Designing a helical binder for a STAS/SEC14 domain-containing protein

The site on this target, a STAS/SEC14 domain-containing protein from Flammeovirgaceae, poses a problem of mixed chemistry. Its helices expose aliphatic and aromatic side chains among serines, lysines and an arginine. A binder has to cover the nonpolar surface without stranding polar groups away from water. Every structure and binding outcome here comes from computation, not measurement.

The target sequence is: MLENLNTLKSNPNYKISRERKSNIIIMEFIGDISDEIYKEIWITSANLANEYHANKFILDQTGIGKVNFKSRSWAVLIFFPSLKKRLGTNVAGAVITSKQLIHKSGVQYLMQAFKKFTGYQVNISPSYQEAIEWLGSFD

The starting design, a 91-residue minibinder, is: MFDPEEELEELKVFIENLEEKEKTSSKSEFPDKEDLKYMLIVLEALFEAFKYLDKHAPKKSSEEFQKRKEKYLKRAKEIYKKVKKMLKKLQ

Here is the predicted structure of the unmutated complex.
């Protein structure tokens, strides 16, 4: 895994990398993330996915801190609907998160809404290894 | 961990932003059908989140909390009705 990673963009609050073997865009969220940086992560990752013709994503939230409800609302209501237009329907994402975050009810229902609208395959994975394996089975 | 106050605050934020999005769409000469359909899908997910909140919220905080929750649920239902009406006009 680590030997095939190219860092594409990095700062104290995020790291966007590409796993070259399977062409996966990896989005690492680090610490408390401002509204401006949160938008930057999503917009940049989508642009890089288009540049590299990538349709597989890992969202690493294991180190994530506070994200304002305004930022999450923006993602769900504004940005995520645009993903279907930006990337088409053949997309898969693996989310790596803490067990504490998995149990939030809003996250579960909004993830189902997103999957229903986009047709994207989304899975919660316990590790990078399992995320890459699952994404490797995606066409 | 489940925190009913935090969950209700997030629902409040989503509903306020959906109200703004609906207001913009209703003033538009050519509203985007896909955006309206997505708003309905999101609102349906929020209704499920309100049901979850009802089931798991502590009883003791309940009267003031329940009034706030019902206020936002009612607003979400009004948005849903308005968006469905707009979609019918475009079909």
């Amino acid at each position: 895994m680590l030997e095939n990673l190219n860092t594409l963009k990095s700062n104290p609050n995020y790291k966007i990398s590409r796993e070259r073997k399977s062409n996966i865009i990896i989005m690492e969220f680090i610490g408390d993330i401002s509204d401006e940086i949160y938008k930057e992560i999503w917009i940049t990752s989508a642009n890089l996915a288009n540049e590299y013709h990538a349709n597989k994503f890992i969202l690493d939230q294991t180190g994530i801190g506070k994200v304002n409800f305004k930022s999450r609302s923006w993602a769900v209501l504004i940005f995520f609907p645009s993903l279907k237009k930006r990337l088409g329907t053949n997309v898969a994402g693996a989310v790596i998160t803490s067990k504490q975050l998995i149990h939030k009810s809003g996250v579960q229902y909004l993830m189902q809404a997103f999957k229903k609208f986009t047709g994207y395959q989304v899975n919660i994975s316990p590790s990078y290894q399992e995320a890459i394996e699952w994404l490797g089975s995606f066409d | 961990m489940f925190d009913p106050e935090e969950e209700l605050e997030e629902l409040k934020v989503f509903i306020e932003n959906l109200e703004e999005k609906e207001k913009t769409s209703s003033k538009s000469e050519f509203p985007d059908k896909e955006d309206l359909k997505y708003m309905l899908i999101v609102l349906e997910a929020l209704f499920e989140a309100f049901k979850y909140l009802d089931k798991h919220a502590p009883k003791k905080s309940s009267e003031e909390f329940q009034k706030r929750k019902e206020k936002y649920l009612k607003r979400a239902k009004e948005i849903y009705k308005k968006v469905k009406k707009m979609l019918k006009k475009l079909q």

The binder presents two helices. The first lies against the target's Phe69, Ser73 and Leu77, and the second against its Pro81, Tyr109 and Phe117. Throughout, residues numbered below 60 are the binder's and higher ones are the target's. Each candidate is made from, and compared with, the best design so far, called the incumbent.

With E7L/F14K, computed binding goes down sharply. The binder's Phe14 had rested on the target's Ser73, Val76, Leu77 and Leu110, while Glu7 only grazed the surface. No reliable pose emerges for the candidate. A charge on that largely nonpolar patch is the likely problem, though the substitutions are not tested separately.

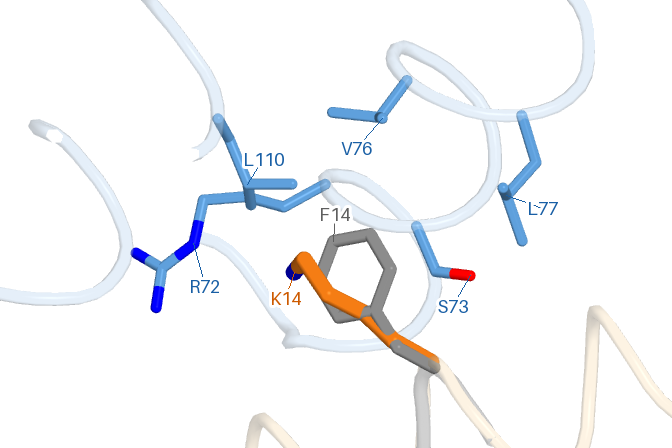
F14K, laid onto the earlier pose near Val76, Leu77 and Leu110, with the old side chain gray, the new one orange and target residues blue. Throughout, dashed lines are the polar contacts of just the one model drawn; only those that persist from model to model count as bonds in the text.

F14Y/N17V scores above the starting design. Tyr14 keeps the contacts of phenylalanine and also reaches the target's Arg72. Val17 gives up asparagine's hydrogen bond to Ser73 and settles against Leu77. A ring with a polar tip and a nonpolar neighbour for leucine both make chemical sense, and either could be responsible. This candidate becomes the incumbent.

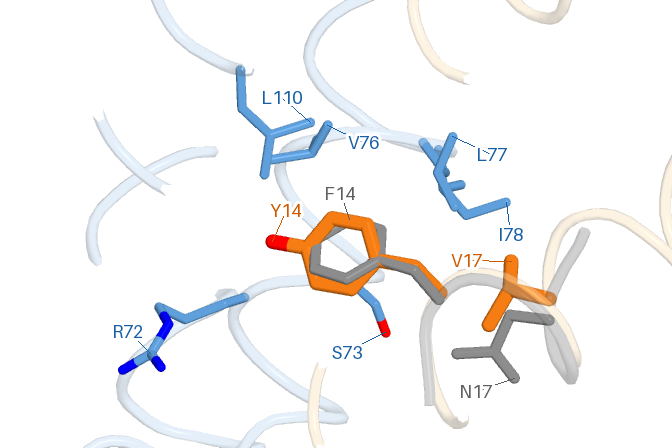
F14Y/N17V beside the target's Arg72, Ser73, Val76 and Leu77.

D35E/Y38H lowers computed binding. The binder's Tyr38 had hydrogen bonded to the Val76 backbone while leaning on Pro81 and Phe117. His38 keeps all this and adds Leu77, and Glu35 loses aspartate's marginal contact. The contacts hardly explain the decline, though histidine's smaller, more polar ring may suit these neighbours less well.

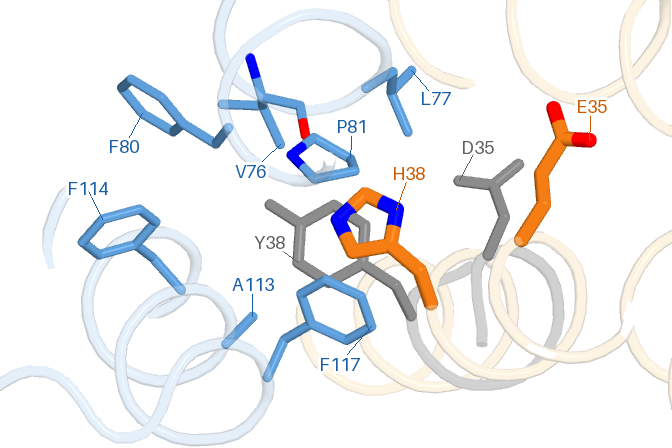
Y38H/D35E near the target's Val76, Pro81 and Phe117.

E34N/A45Q scores below the incumbent. Asn34 touches the target's Phe117 but forfeits glutamate's salt bridge to Lys84. Gln45 stays on Tyr109, trading Leu110 for Gln112 and Ala113. Contacts appear elsewhere, while Tyr14 leaves Val76 and Tyr52 leaves Ser105, suggesting that the longer side chain may shift the binder's seating.

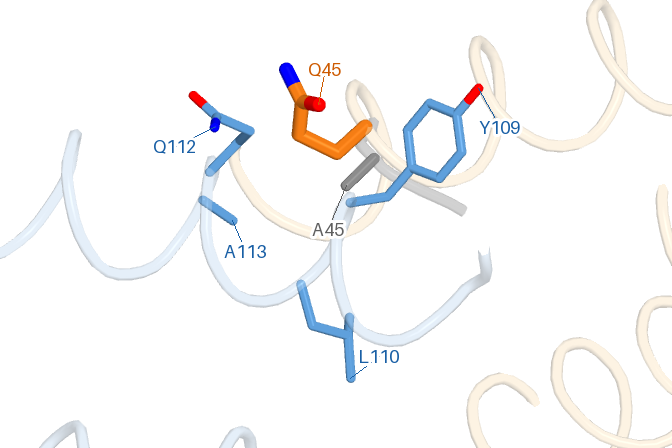
A45Q among the target's Tyr109, Leu110, Gln112 and Ala113.

Computed binding falls steeply with K21D/A49G. The binder's Lys21 had hydrogen bonded to the Leu77 backbone and lain against Ile78, whereas Asp21 only brushes Leu77. A carboxylate cannot donate to a backbone carbonyl as lysine can. Gly49, like alanine, hardly meets Tyr109, but may weaken the helix. A new salt bridge from Glu44 to the target's Lys116 does not compensate.

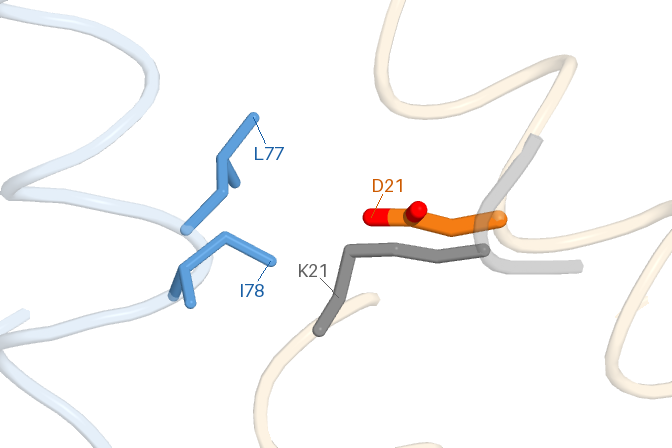
K21D next to the target's Leu77 and Ile78.

For K21Q/Y52F, computed binding goes down. Gln21 preserves the hydrogen bond to the Leu77 backbone but loses Ile78, along with the positive charge. Phe52 rests on the target's Ser105 just as tyrosine did. The visible change is at position 21, hinting that lysine offers more than a hydrogen bond.

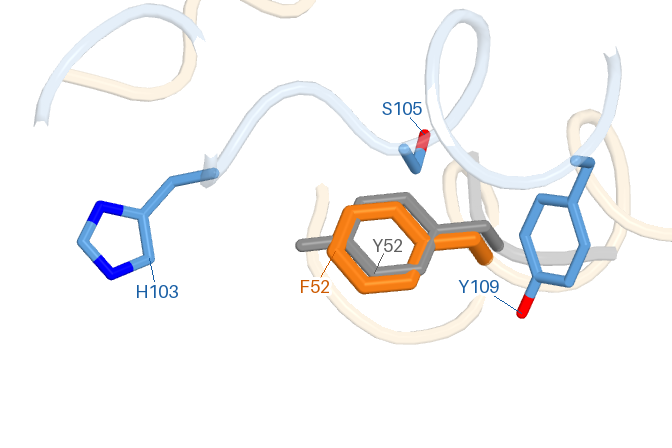
Y52F near the target's His103, Ser105 and Tyr109.

E34L/D35I scores far below the incumbent. Ile35 gains contact with the target's Pro81, but Leu34 abandons the Lys84 salt bridge and only skims Lys85 and Phe117. Tyr14 also loses Val76, and Lys21 its backbone hydrogen bond. Nonpolar side chains seem a poor exchange for acids along this lysine-bearing edge.

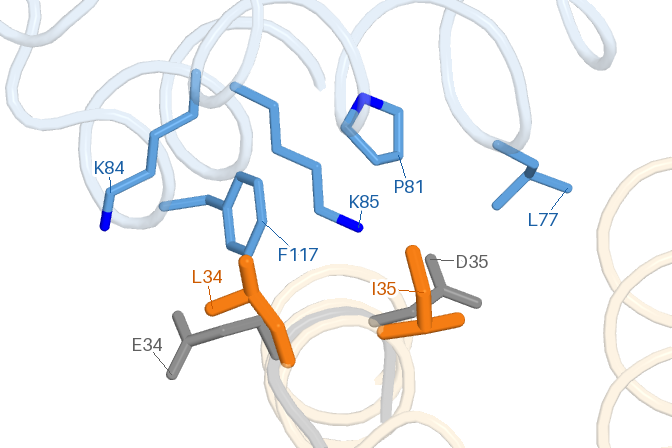
E34L/D35I facing the target's Pro81, Lys84, Lys85 and Phe117.

Y38M/Y52W takes computed binding down. Met38 touches the target's Leu77 and Phe117, but loses Pro81 and the hydrogen bond to Val76. Trp52 spreads beyond Ser105 onto Lys104, Gly106 and Tyr109. Broader coverage there apparently fails to offset the loss of tyrosine at 38, or carries a cost of its own.

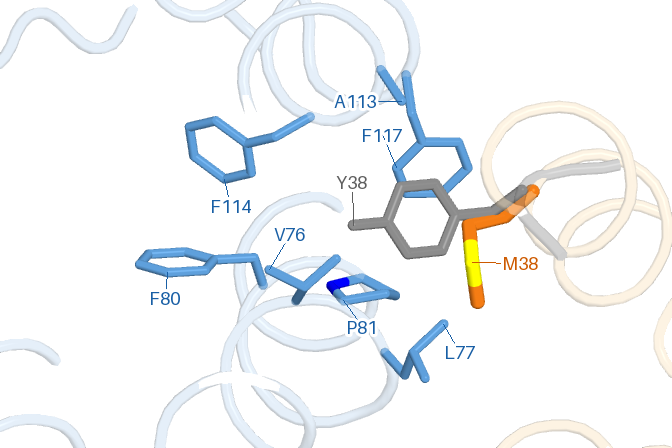
Y38M near the target's Val76, Leu77, Pro81 and Phe117.

K21E/E34D brings a large drop in computed binding. The model cannot place this candidate with confidence, so any explanation rests on the old contacts. Glu21 reverses the charge that faced the Leu77 backbone, and Asp34, though still acidic, may be too short to reach the target's Lys84.

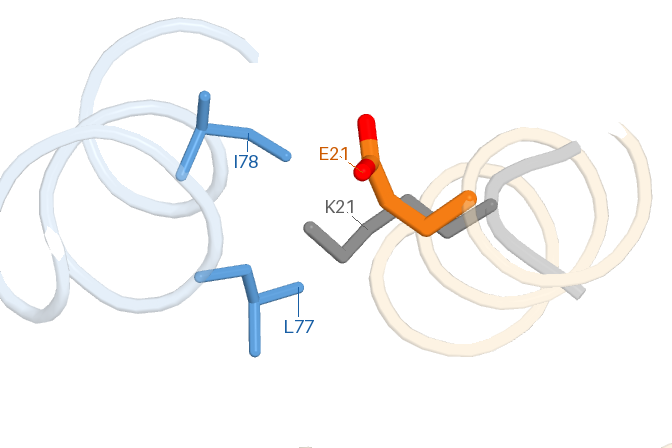
K21E with the target's Leu77 and Ile78.

Y14L/A45S scores far below the incumbent. Leu14 keeps the target's Ser73 and Leu110 and picks up Phe69, but lets go of Arg72, Val76 and Leu77. Ser45 makes only glancing contact where alanine sat on Tyr109 and Leu110. The binder's Glu10 loses Arg72 as Glu6 pairs with Lys104, suggesting that the first helix shifts without the ring.

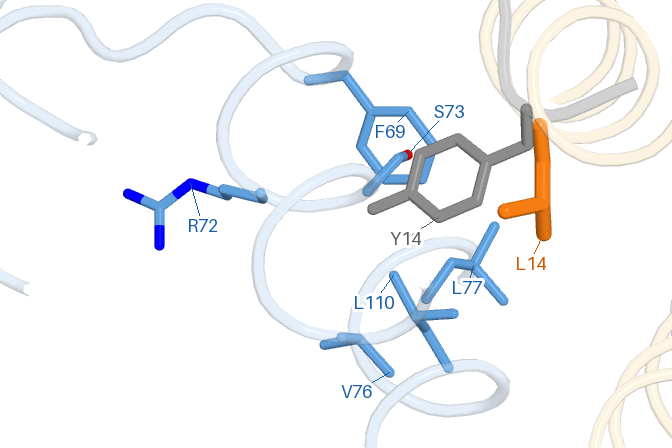
Y14L among the target's Phe69, Val76, Leu77 and Leu110.

With Y14L/Y38F, computed binding goes down a long way. Leu14 now touches only the target's Phe69 and Leu110, and the same exchange of salt bridges occurs, supporting a link to the leucine. Phe38 adds nonpolar contacts with Val76, Leu77 and Ala113, but has no hydroxyl to bond with the Val76 backbone.

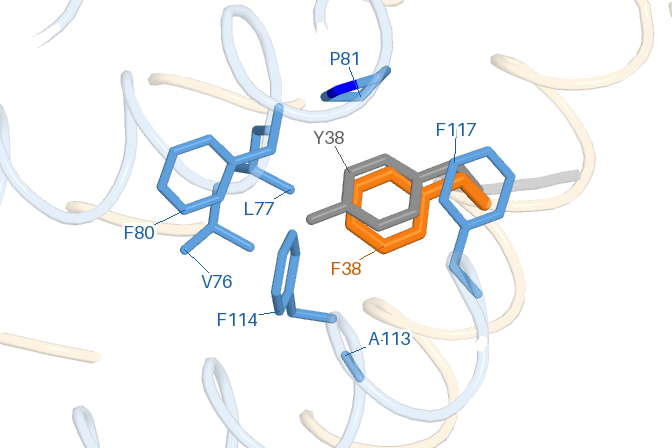
Y38F near the target's Val76, Leu77, Ala113 and Phe117.

E10Y/Y14W sends computed binding sharply down. No dependable pose is found. Tyr10 removes the acid that paired with the target's Arg72, and Trp14 puts a larger ring one helical turn away. Crowding is plausible, but cannot be distinguished from the lost salt bridge.

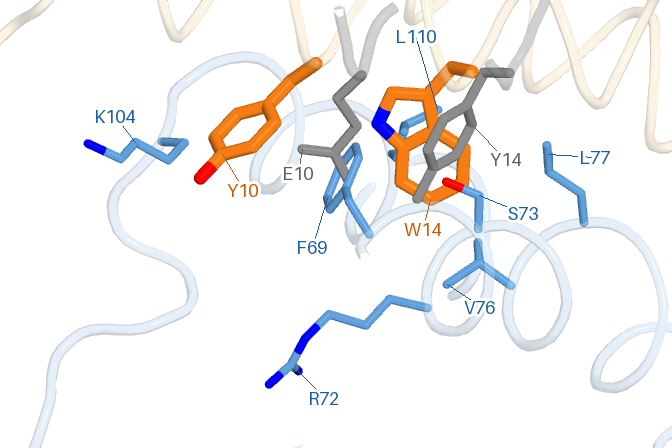
Y14W/E10Y with the target's Phe69, Arg72, Val76 and Leu110.

E7H/V17L leaves computed binding about level. In the incumbent, Glu7 hydrogen bonds to the target's Ser105 and the Gly106 backbone, which His7 merely grazes. Leu17 keeps Leu77 and adds Ser73. Either both positions are tolerant or a gain cancels a loss, and the incumbent stays.

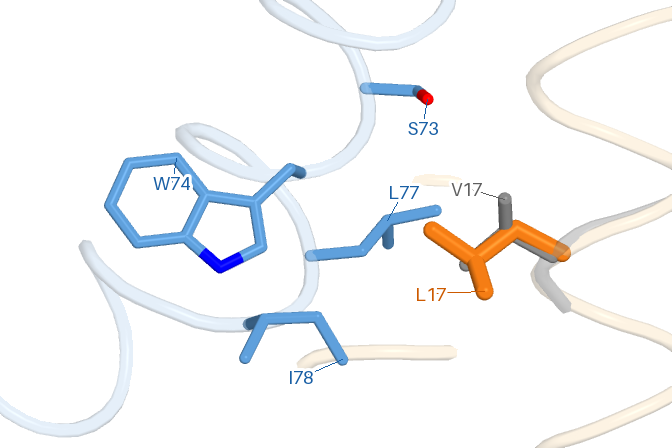
V17L beside the target's Ser73 and Leu77.

Computed binding goes up with A49D/Y52F. Ala49 had scarcely reached the target's Tyr109, whereas Asp49 hydrogen bonds to Ser105, whose hydroxyl is a natural donor to a carboxylate. Phe52 keeps tyrosine's contact with that serine. The new bond is an attractive explanation, but neither substitution is tested alone. Both are carried forward in the new incumbent.

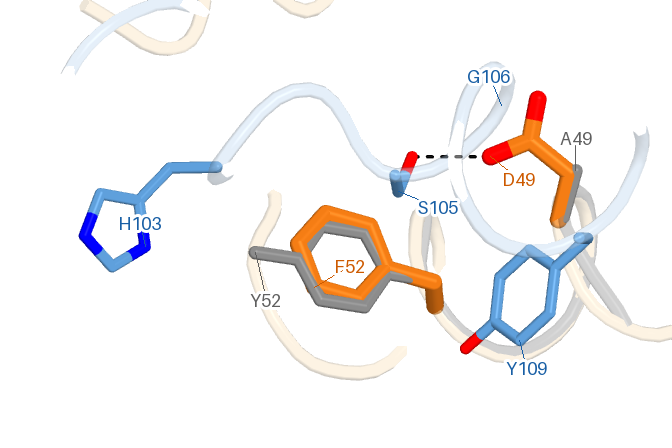
Y52F/A49D near the target's Ser105, Gly106 and Tyr109.

K21Q/Y38F scores far below this incumbent. Its pose is too uncertain to read. The binder's Lys21 and Tyr38 had hydrogen bonded to the backbone of adjacent target residues, Leu77 and Val76, so altering both may loosen the hold on that helix.

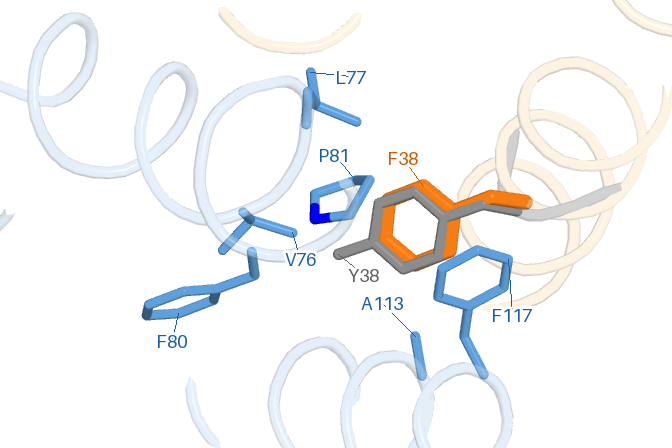
Y38F with the target's Val76, Pro81 and Phe117.

Y38F/I41A cuts computed binding heavily. Phe38 retains the ring's contacts and adds the target's Phe114, but lacks the backbone hydrogen bond. Ile41 had covered Ala113, Lys116 and Phe117, while Ala41 hardly reaches Ala113, probably leaving a gap. Glu34 also loses Lys84, although the binder's Asp32 pairs with Lys85.

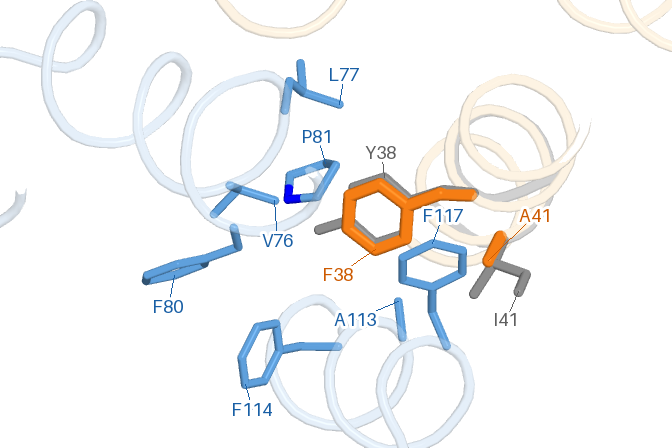
Y38F/I41A against the target's Val76, Ala113, Phe114 and Phe117.

V13A/Y38F ends up far below the incumbent in computed binding. Ala13 still meets the target's Phe69, with less surface than valine offers. Phe38 gains Leu77 and again loses the Val76 hydrogen bond, while Ile41 leaves Lys116. Every candidate carrying Y38F has dropped steeply, which implicates the hydroxyl, although each has a second substitution.

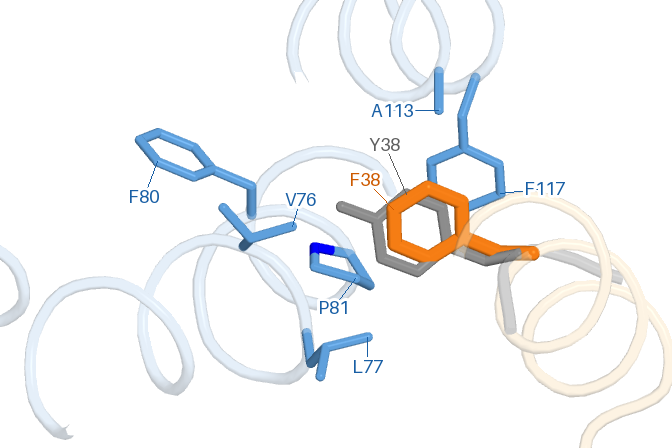
Y38F beside the target's Val76, Leu77, Pro81 and Phe117.

For E10V/V42F, computed binding goes down markedly. Val10 stays on the target's Phe69 but cannot pair with Arg72. Phe42 extends from Leu77 to Val76 and Leu110, yet Ile41 loses Phe117 and Glu34 loses Lys84. The bulky ring may lever the second helix away from its other contacts.

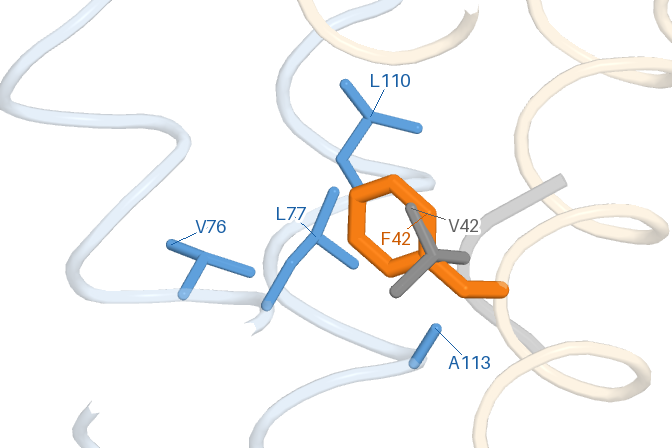
V42F among the target's Val76, Leu77 and Leu110.

D35W/F52S scores below the incumbent. Trp35 lies on the target's Pro81 and hydrogen bonds to the Leu77 backbone, while Lys21 loses its own bond there, so one donor seems simply to replace another. Ser52 only brushes Ser105 and Tyr109, giving up the cover that the ring provided.

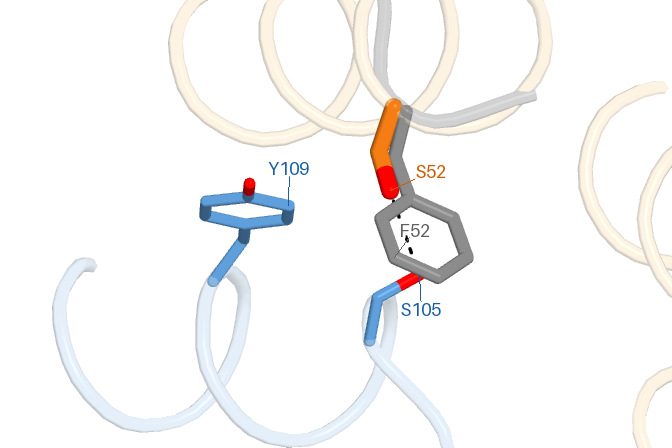
F52S near the target's Ser105 and Tyr109.

The best design overall carries F14Y/N17V/A49D/Y52F. It scores far above the starting design, and its interface is predicted with confidence.

Its sequence is: MFDPEEELEELKVYIEVLEEKEKTSSKSEFPDKEDLKYMLIVLEALFEDFKFLDKHAPKKSSEEFQKRKEKYLKRAKEIYKKVKKMLKKLQ

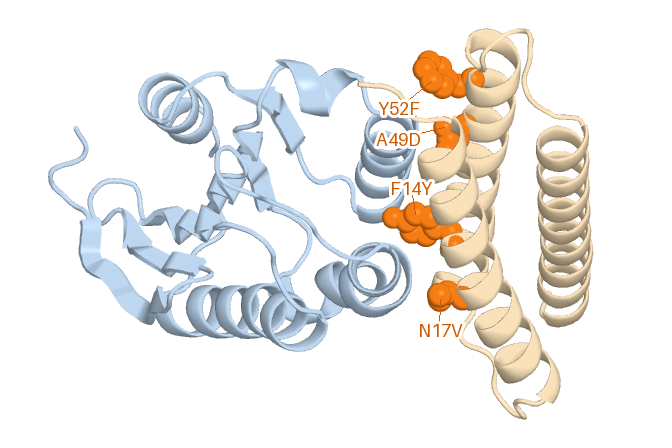
The final complex, with the target pale blue, the binder pale orange and the side chains that differ from the start as orange spheres.

Because the substitutions come in pairs, what this target wants is an inference from patterns. The predictions favor a nonpolar core around the target's Val76, Leu77 and Leu110, with tyrosine at binder position 14, valine or perhaps leucine at 17, and compact Val42 and Ala45. They favor keeping Val13 against Phe69 and Ile41 against Ala113 and Phe117. Tyrosine at 38 appears especially valuable, combining a ring for Pro81 and Phe117 with a donor for the Val76 backbone.

Around that core, the predictions favor lysine at 21 for the Leu77 backbone, glutamates at 10 and 34 for Arg72 and Lys84, and Asp49 together with Phe52 at Ser105. They argue against lysine, leucine or tryptophan at 14, acids at 21, removing the hydroxyl at 38, shrinking 41, enlarging 42 or 45, and trading the salt bridges for added nonpolar contact.